# Ranking minibinder variants against a Bacteroidota virulence protein

The target was a virulence protein from Bacteroidota, possibly a single domain of it.

Target sequence: MRASNNSKSKNSTDNHRSYFDWGRNMQVIRKGNGDIAMTESELVRFFDVSWRKLNYRLQTIIKSSNFHLNERGAGEEEIIKRGKTVSYLPLYPLPTIIALSFLLDSMEVHLFREYICERLQKPASVITPIFLLGNTNN

Starting binder: MARNYTKEERRRILSRAHTLAENYEAMPEIKPSERFAAVFAAVEGKTSDELTNEQLDALVAVIDADLEMQDRAMA

Modelled complex:
């Protein structure tokens, strides 16, 4: 666990980032209040895949990020040792997480893909602009 | 001397080492190798600019070895 003081600021700053976790009955839940941004270790636990497999797929996405997938858009978390920032953990944004889910294979990944697809297929709440067809309010 | 690392490579290698260490802490049933533990202990309190090229070579090697070991343990 994170019982050591190797990475201590994660929870105190997480209010500006969100991450996925599992709720009861294996339903995907979102924690936090900000944009989705997850570390590699959070993704390993969430997708329940081997660390090498996840890292390999991340490297594949990073190599292709020159064409539009944002590997650096979610920022980094600092690692602080004895009051000194010694390193960083990259944070991966939602597009990268979704791309990963299509390159990995586990029950958890399958459930995550279903969650995303279901939400994309649901009709939006009807907030139809009322300037329908020639009505200019003029 | 064996390899020169760019500033970004140094940063990435050290970040990968810390990521792997976090994965070990998250899964206590899987232990780091003795080599990873020794190499990481020597560098974990340092920034990437403070590492020698030899230390970076060693980190790359032990990270690869430990990832392969973990893959086998989780298969």
């Amino acid at each position: 666990m994170r019982a050591s003081n190797n990475s201590k600021s994660k929870n105190s700053t997480d209010n500006h980032r969100s991450y996925f976790d599992w709720g009861r009955n294996m339903q995907v839940i979102r924690k936090g209040n900000g944009d989705i941004a997850m570390t590699e270790s959070e993704l390993v636990r969430f997708f329940d895949v081997s660390w090498r497999k996840l890292n390999y797929r991340l490297q594949t996405i990073i190599k292709s990020s020159n064409f539009h997938l944002n590997e650096r858009g979610a920022g980094e978390e600092e690692i602080i040792k004895r009051g000194k920032t010694v390193s960083y953990l990259p944070l991966y944004p939602l597009p990268t997480i979704i791309a990963l889910s299509f390159l990995l294979d586990s029950m958890e990944v399958h459930l995550f893909r279903e969650y995303i697809c279901e939400r994309l297929q649901k009709p939006a709440s009807v907030i139809t602009p009322i300037f329908l067809l020639g009505n200019t309010n003029n | 001397m064996a390899r020169n690392y760019t500033k970004e490579e140094r940063r990435r290698i050290l970040s990968r080492a810390h990521t792997l260490a976090e994965n070990y802490e998250a899964m206590p049933e899987i232990k780091p190798s003795e080599r990873f533990a020794a190499v990481f202990a020597a560098v974990e309190g340092k920034t990437s600019d403070e590492l020698t090229n030899e230390q970076l070579d060693a980190l790359v090697a032990v990270i690869d070895a430990d990832l392969e070991m973990q893959d086998r343990a989780m298969a």

All structures and binding changes were computed predictions, and none was checked by measurement.

## Candidate 1: S48→L + Q70→W

In the starting binder, the first parent, loop residue S48 grazed target V86, and Q70 in helix 3 lay against target W51. For S48→L + Q70→W, predicted binding to the target was far lower. No reliable bound arrangement emerged, and neither mutation could be blamed individually.

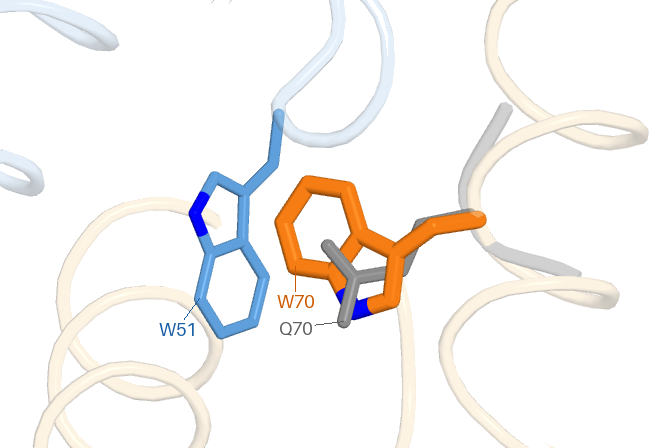
Binder Q70→W beside target W51, with the old side chain gray, the new one orange and the target residue blue. In every panel, a dashed line is a polar contact in that particular model; the text counts only contacts that most of the models share.

## Candidate 2: Q70→F

This mutation replaced only Q70, the binder glutamine beside target W51. Where Q70→F was made, modelled affinity was roughly preserved. The phenylalanine met target R52, K53 and Y56 instead, apparently trading one contact surface for another of similar value. The parent was retained.

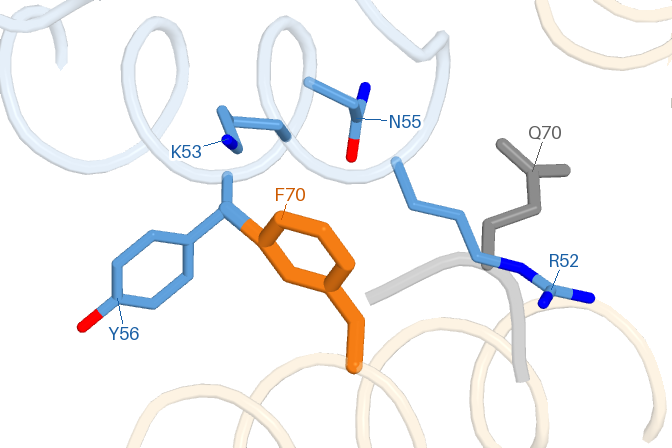
Binder Q70→F near target R52, K53, N55 and Y56, with the parent overlaid on the new pose.

## Candidate 3: L67→Q

Binder L67, in helix 3, rested against target W51. The predicted change in binding for L67→Q was a large decrease. The binder could not be placed with confidence, plausibly because a polar amide was a poor substitute for leucine against a tryptophan ring.

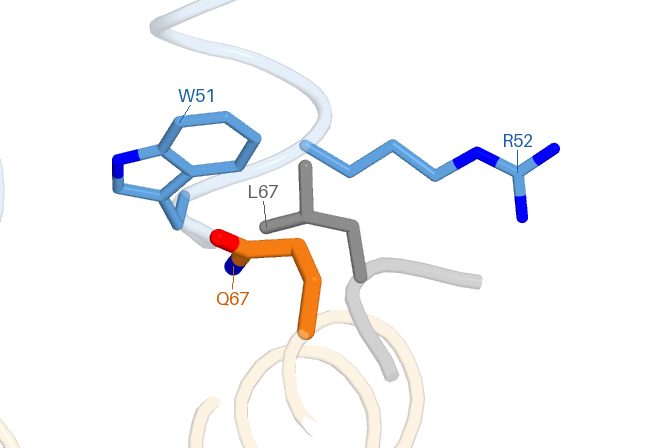
Binder L67→Q with target W51 and R52.

## Candidate 4: L67→P

The same binder leucine on target W51 became proline. In the L67→P variant, the binder's computed hold on the target was essentially unchanged. P67 had no lasting target contact, but binder M69 now reached W51. Proline usually disrupts helices, so a local rearrangement may have let methionine stand in for leucine. The mutation was not kept.

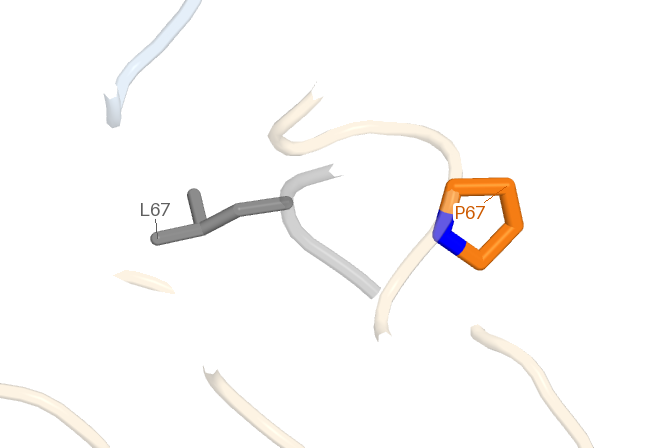
Binder L67→P, with the parent overlaid on the new pose and no target residue near enough to draw.

## Candidate 5: Q70→F + D71→H

In binder helix 3, Q70 touched target W51 and D71 touched target R52. With Q70→F + D71→H, predicted binding went down sharply, leaving no dependable model of the complex. Since Q70→F alone had been tolerated, the loss pointed to D71→H or to the pairing. Removing a negative charge beside the target arginine was a possible cause.

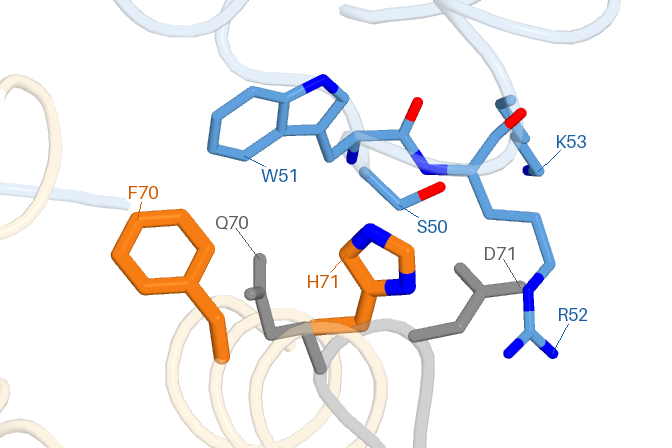
Binder Q70→F + D71→H with target S50, W51, R52 and K53.

## Candidate 6: R12→D

Binder R12, in helix 1, had no persistent contact with the target. For the R12→D variant, binding was expected to be on par with the parent's. The aspartate only brushed target Y88, suggesting that the position was too peripheral for a charge reversal to matter. The parent stayed.

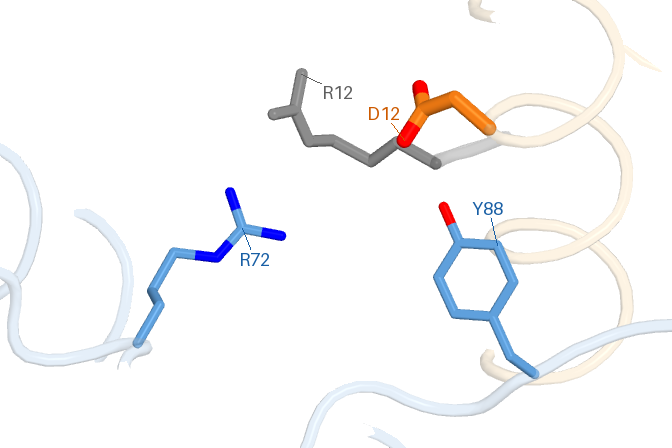
Binder R12→D with target R72 and Y88.

## Candidate 7: N23→V + D64→Q

Binder N23, in helix 1, sat against target S41 and W51, while D64 in helix 3 skimmed target R52. For N23→V + D64→Q, predicted binding to the target was far higher, and this candidate became the parent.

V23 kept both contacts and added target V44, whereas Q64 had no steady partner. Binder I63 also met target W51, although binder E29 came near the like-charged target D48. Valine probably suited the nonpolar V44 and W51 surface better than asparagine had, but the two mutations' contributions were not separated.

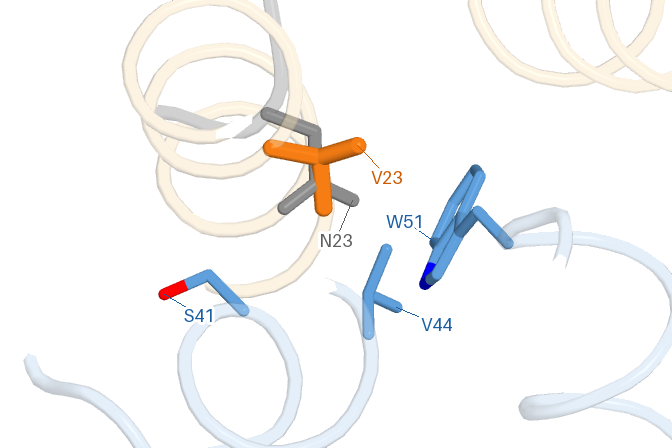
Binder N23→V with target S41, V44 and W51.

## Candidate 8: V23→L

The new parent's V23 nestled among target S41, V44 and W51. Where V23→L was made, modelled affinity slipped. Leucine touched the same residues, but binder T19 lost target E40 and binder M27 lost target V44. The larger side chain may have pushed its neighbours away from the target.

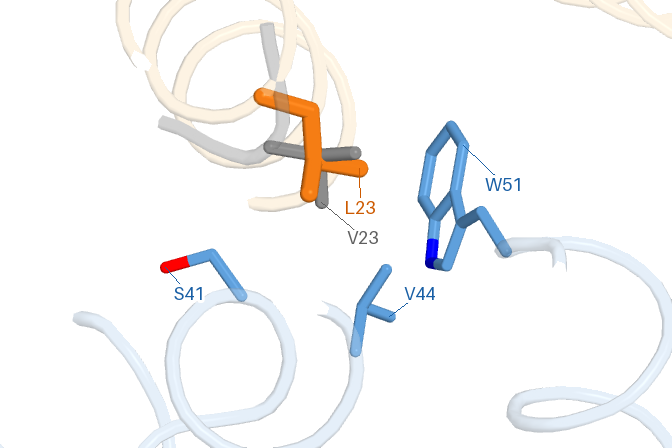
Binder V23→L with target S41, V44 and W51.

## Candidate 9: H18→M + L20→D

In binder helix 1, H18 lay on target I79 and S87, and L20 on target W51. The computed change in binding for H18→M + L20→D was a steep decrease.

M18 kept only I79, and D20 remained against W51. The binder shifted, forming a salt bridge from its R16 to target E40 but parting its V23 from target V44. A charge against the tryptophan was a likely cost, though either mutation could have contributed.

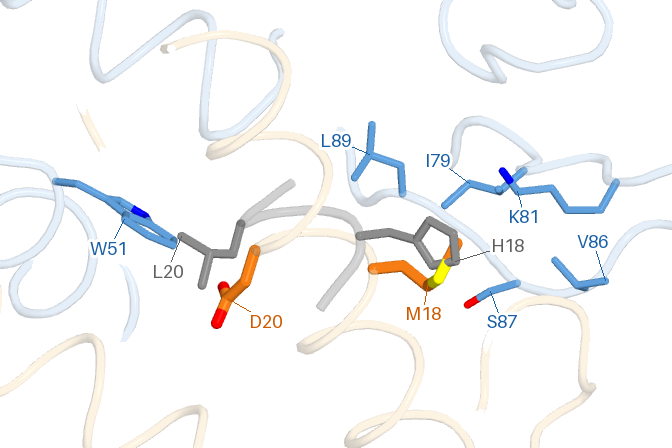
Binder H18→M + L20→D among target residues including W51, I79 and S87.

## Candidate 10: T19→Y + E22→S

Also in helix 1, binder T19 contacted target E40 and W51, and binder E22 hydrogen-bonded to target S41. In the T19→Y + E22→S variant, the binder's predicted hold was much weaker. No trustworthy pose was found, so crowding by tyrosine and loss of the hydrogen bond remained only conjectures.

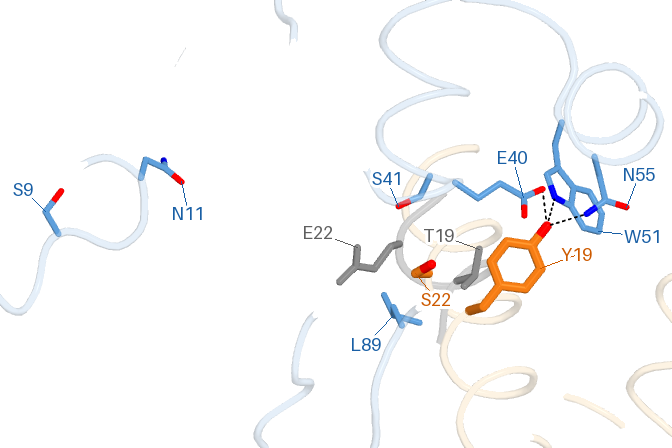
Binder T19→Y + E22→S among target residues including E40, S41 and W51.

## Candidate 11: V23→D

Aspartate replaced the binder valine facing target S41, V44 and W51. With V23→D, computed binding went down steeply, and no convincing complex was obtained. Burying a carboxylate strips away its water, and this largely nonpolar patch presumably offered little in return.

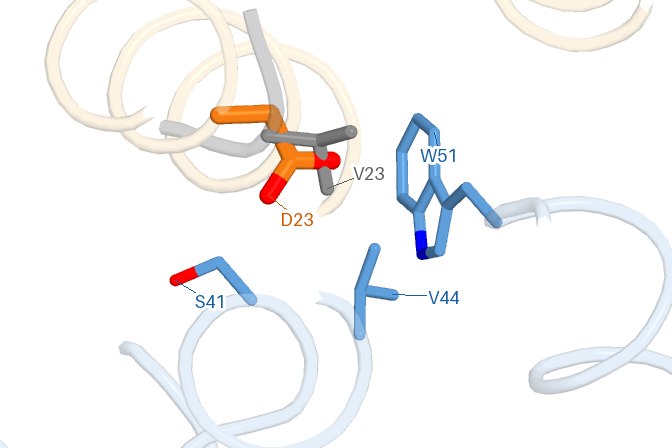
Binder V23→D with target S41, V44 and W51.

## Candidate 12: D71→Y

The parent's D71 lay against target R52 and formed a salt bridge with it. For the D71→Y variant, binding was expected to be weaker than the parent's. Tyrosine touched target R52 and K53, but its added surface apparently did not repay the lost charge pairing.

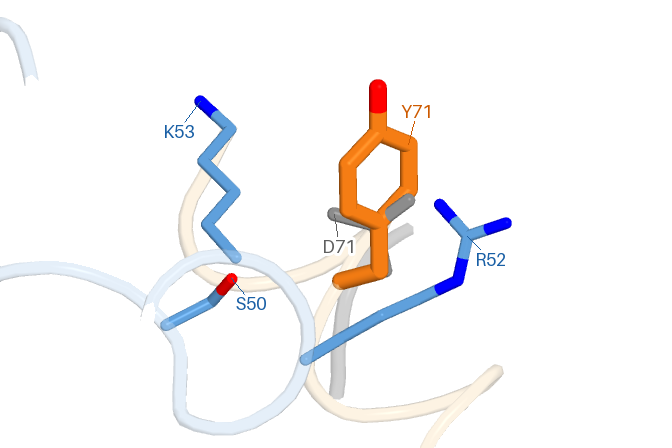
Binder D71→Y with target S50, R52 and K53.

## Candidate 13: S15→N + K46→I

Binder S15, in helix 1, touched target Y88 and hydrogen-bonded to its backbone, while binder loop residue K46 grazed target V86. For S15→N + K46→I, predicted binding to the target was lower.

N15 kept the hydrogen bond but not the packing, and I46 only skimmed target K84 and V86. Binder R11 lost its salt bridge to target E76, and binder L14 left target S87. Asparagine may have been too large for this close approach, but its effect was not isolated.

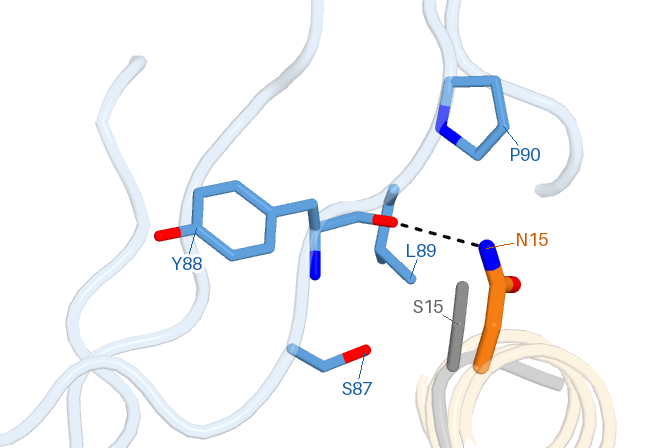
Binder S15→N with target S87, Y88, L89 and P90.

## Candidate 14: L20→M

Binder L20 pressed on target W51 from helix 1. Where L20→M was made, computed affinity fell. Methionine still reached W51, but binder I63 no longer did, and binder E22 lost its hydrogen bond to target S41. Leucine's branched shape seemed to support the surrounding contacts better.

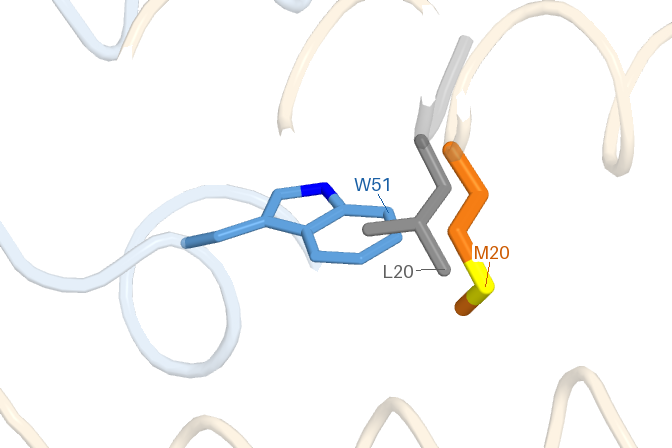
Binder L20→M with target W51.

## Candidate 15: T19→S + D71→E

Binder T19 touched target E40 and W51, and binder D71 paired with the charge of target R52. The predicted change in binding for T19→S + D71→E was a decrease.

S19 left W51 and only brushed target E40, L89 and P90, while E71 touched R52 without the salt bridge. Both mutations were chemically conservative, yet either the missing methyl group or the longer acid could have spoiled the fit.

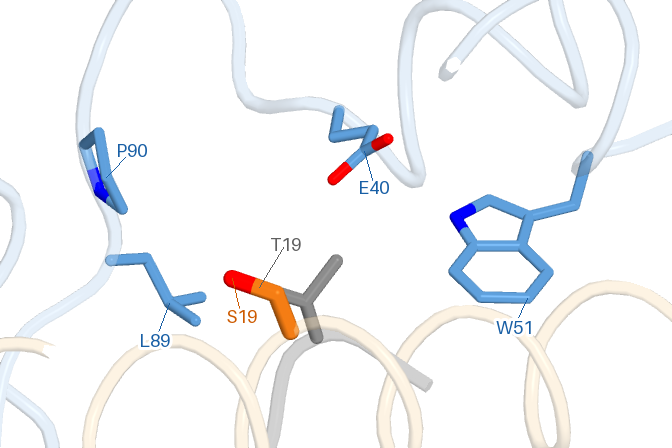
Binder T19→S with target E40, W51, L89 and P90.

## Candidate 16: L67→M

The parent's L67 contacted both W51 and R52 of the target. In the L67→M variant, the binder's modelled hold was much stronger, and this candidate became the parent.

M67 kept both partners. Binder Q70 gained contact with target S50 and a hydrogen bond to the W51 backbone. One like-charge pair, binder E29 and target D48, separated, while another, binder E22 and target E77, drew close. Flexible yet nonpolar, methionine may have let helix 3 settle more snugly.

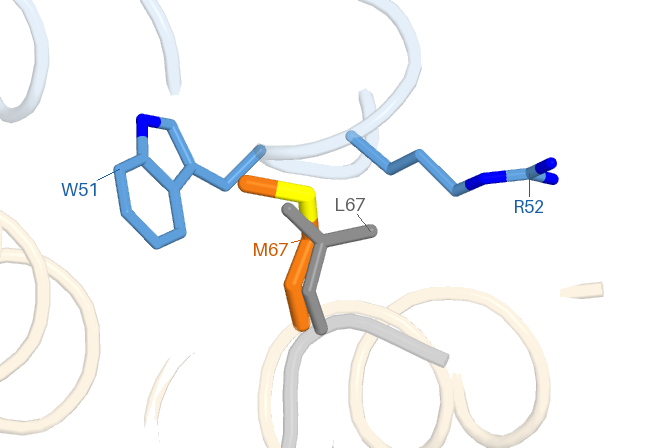
Binder L67→M with target W51 and R52.

## Candidate 17: F36→L

Binder F36, in helix 2, made no sustained target contact. With F36→L, predicted binding went down greatly. Leucine made none either, but binder T19 lost target W51, and binder Q70 and D71 lost, respectively, their packing and hydrogen bond with target S50. The effect looked indirect: phenylalanine may have braced the helices that faced the target.

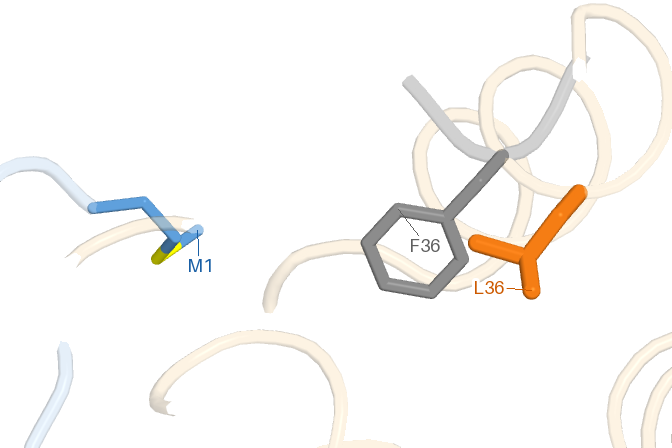
Binder F36→L with target M1.

## The final design

Candidate 16 ranked best overall. It carried N23→V + D64→Q + L67→M, had a confidently modelled interface, and was predicted to bind far better than the starting binder.

Final sequence: MARNYTKEERRRILSRAHTLAEVYEAMPEIKPSERFAAVFAAVEGKTSDELTNEQLDALVAVIQADMEMQDRAMA

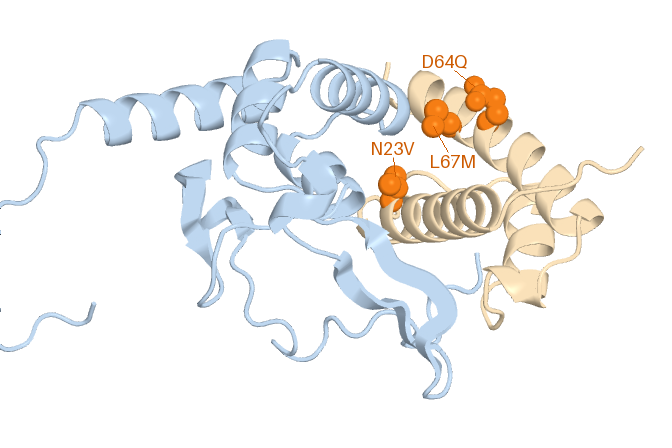
The whole final complex, with the target pale blue, the binder pale orange and the side chains from N23→V + D64→Q + L67→M as orange spheres.

## What the predictions favored

The predictions favored a largely nonpolar cradle around target W51, built from binder T19, L20 and V23 in helix 1 and I63 and M67 in helix 3. Shape mattered as well as hydrophobicity: compact valine beat leucine at binder position 23, leucine beat methionine at 20, and methionine beat leucine at 67.

Around that centre, they favored well-placed polar groups. Binder position 71 did best as aspartate, which engaged target S50 and R52. The best model also had hydrogen bonds from binder S15 and Q70 to the target backbone at Y88 and W51, and from binder E22 to target S41. Binder L14 and H18 lay on the target's strands. Binder E44 and E50 formed salt bridges with target K81 and K84, although neither was varied.

The predictions disfavored aspartate at binder position 23 and glutamine at 67, both facing target W51, as well as giving up the salt bridge at 71. They also argued against shrinking binder F36, whose aromatic ring appeared to support the interface from behind.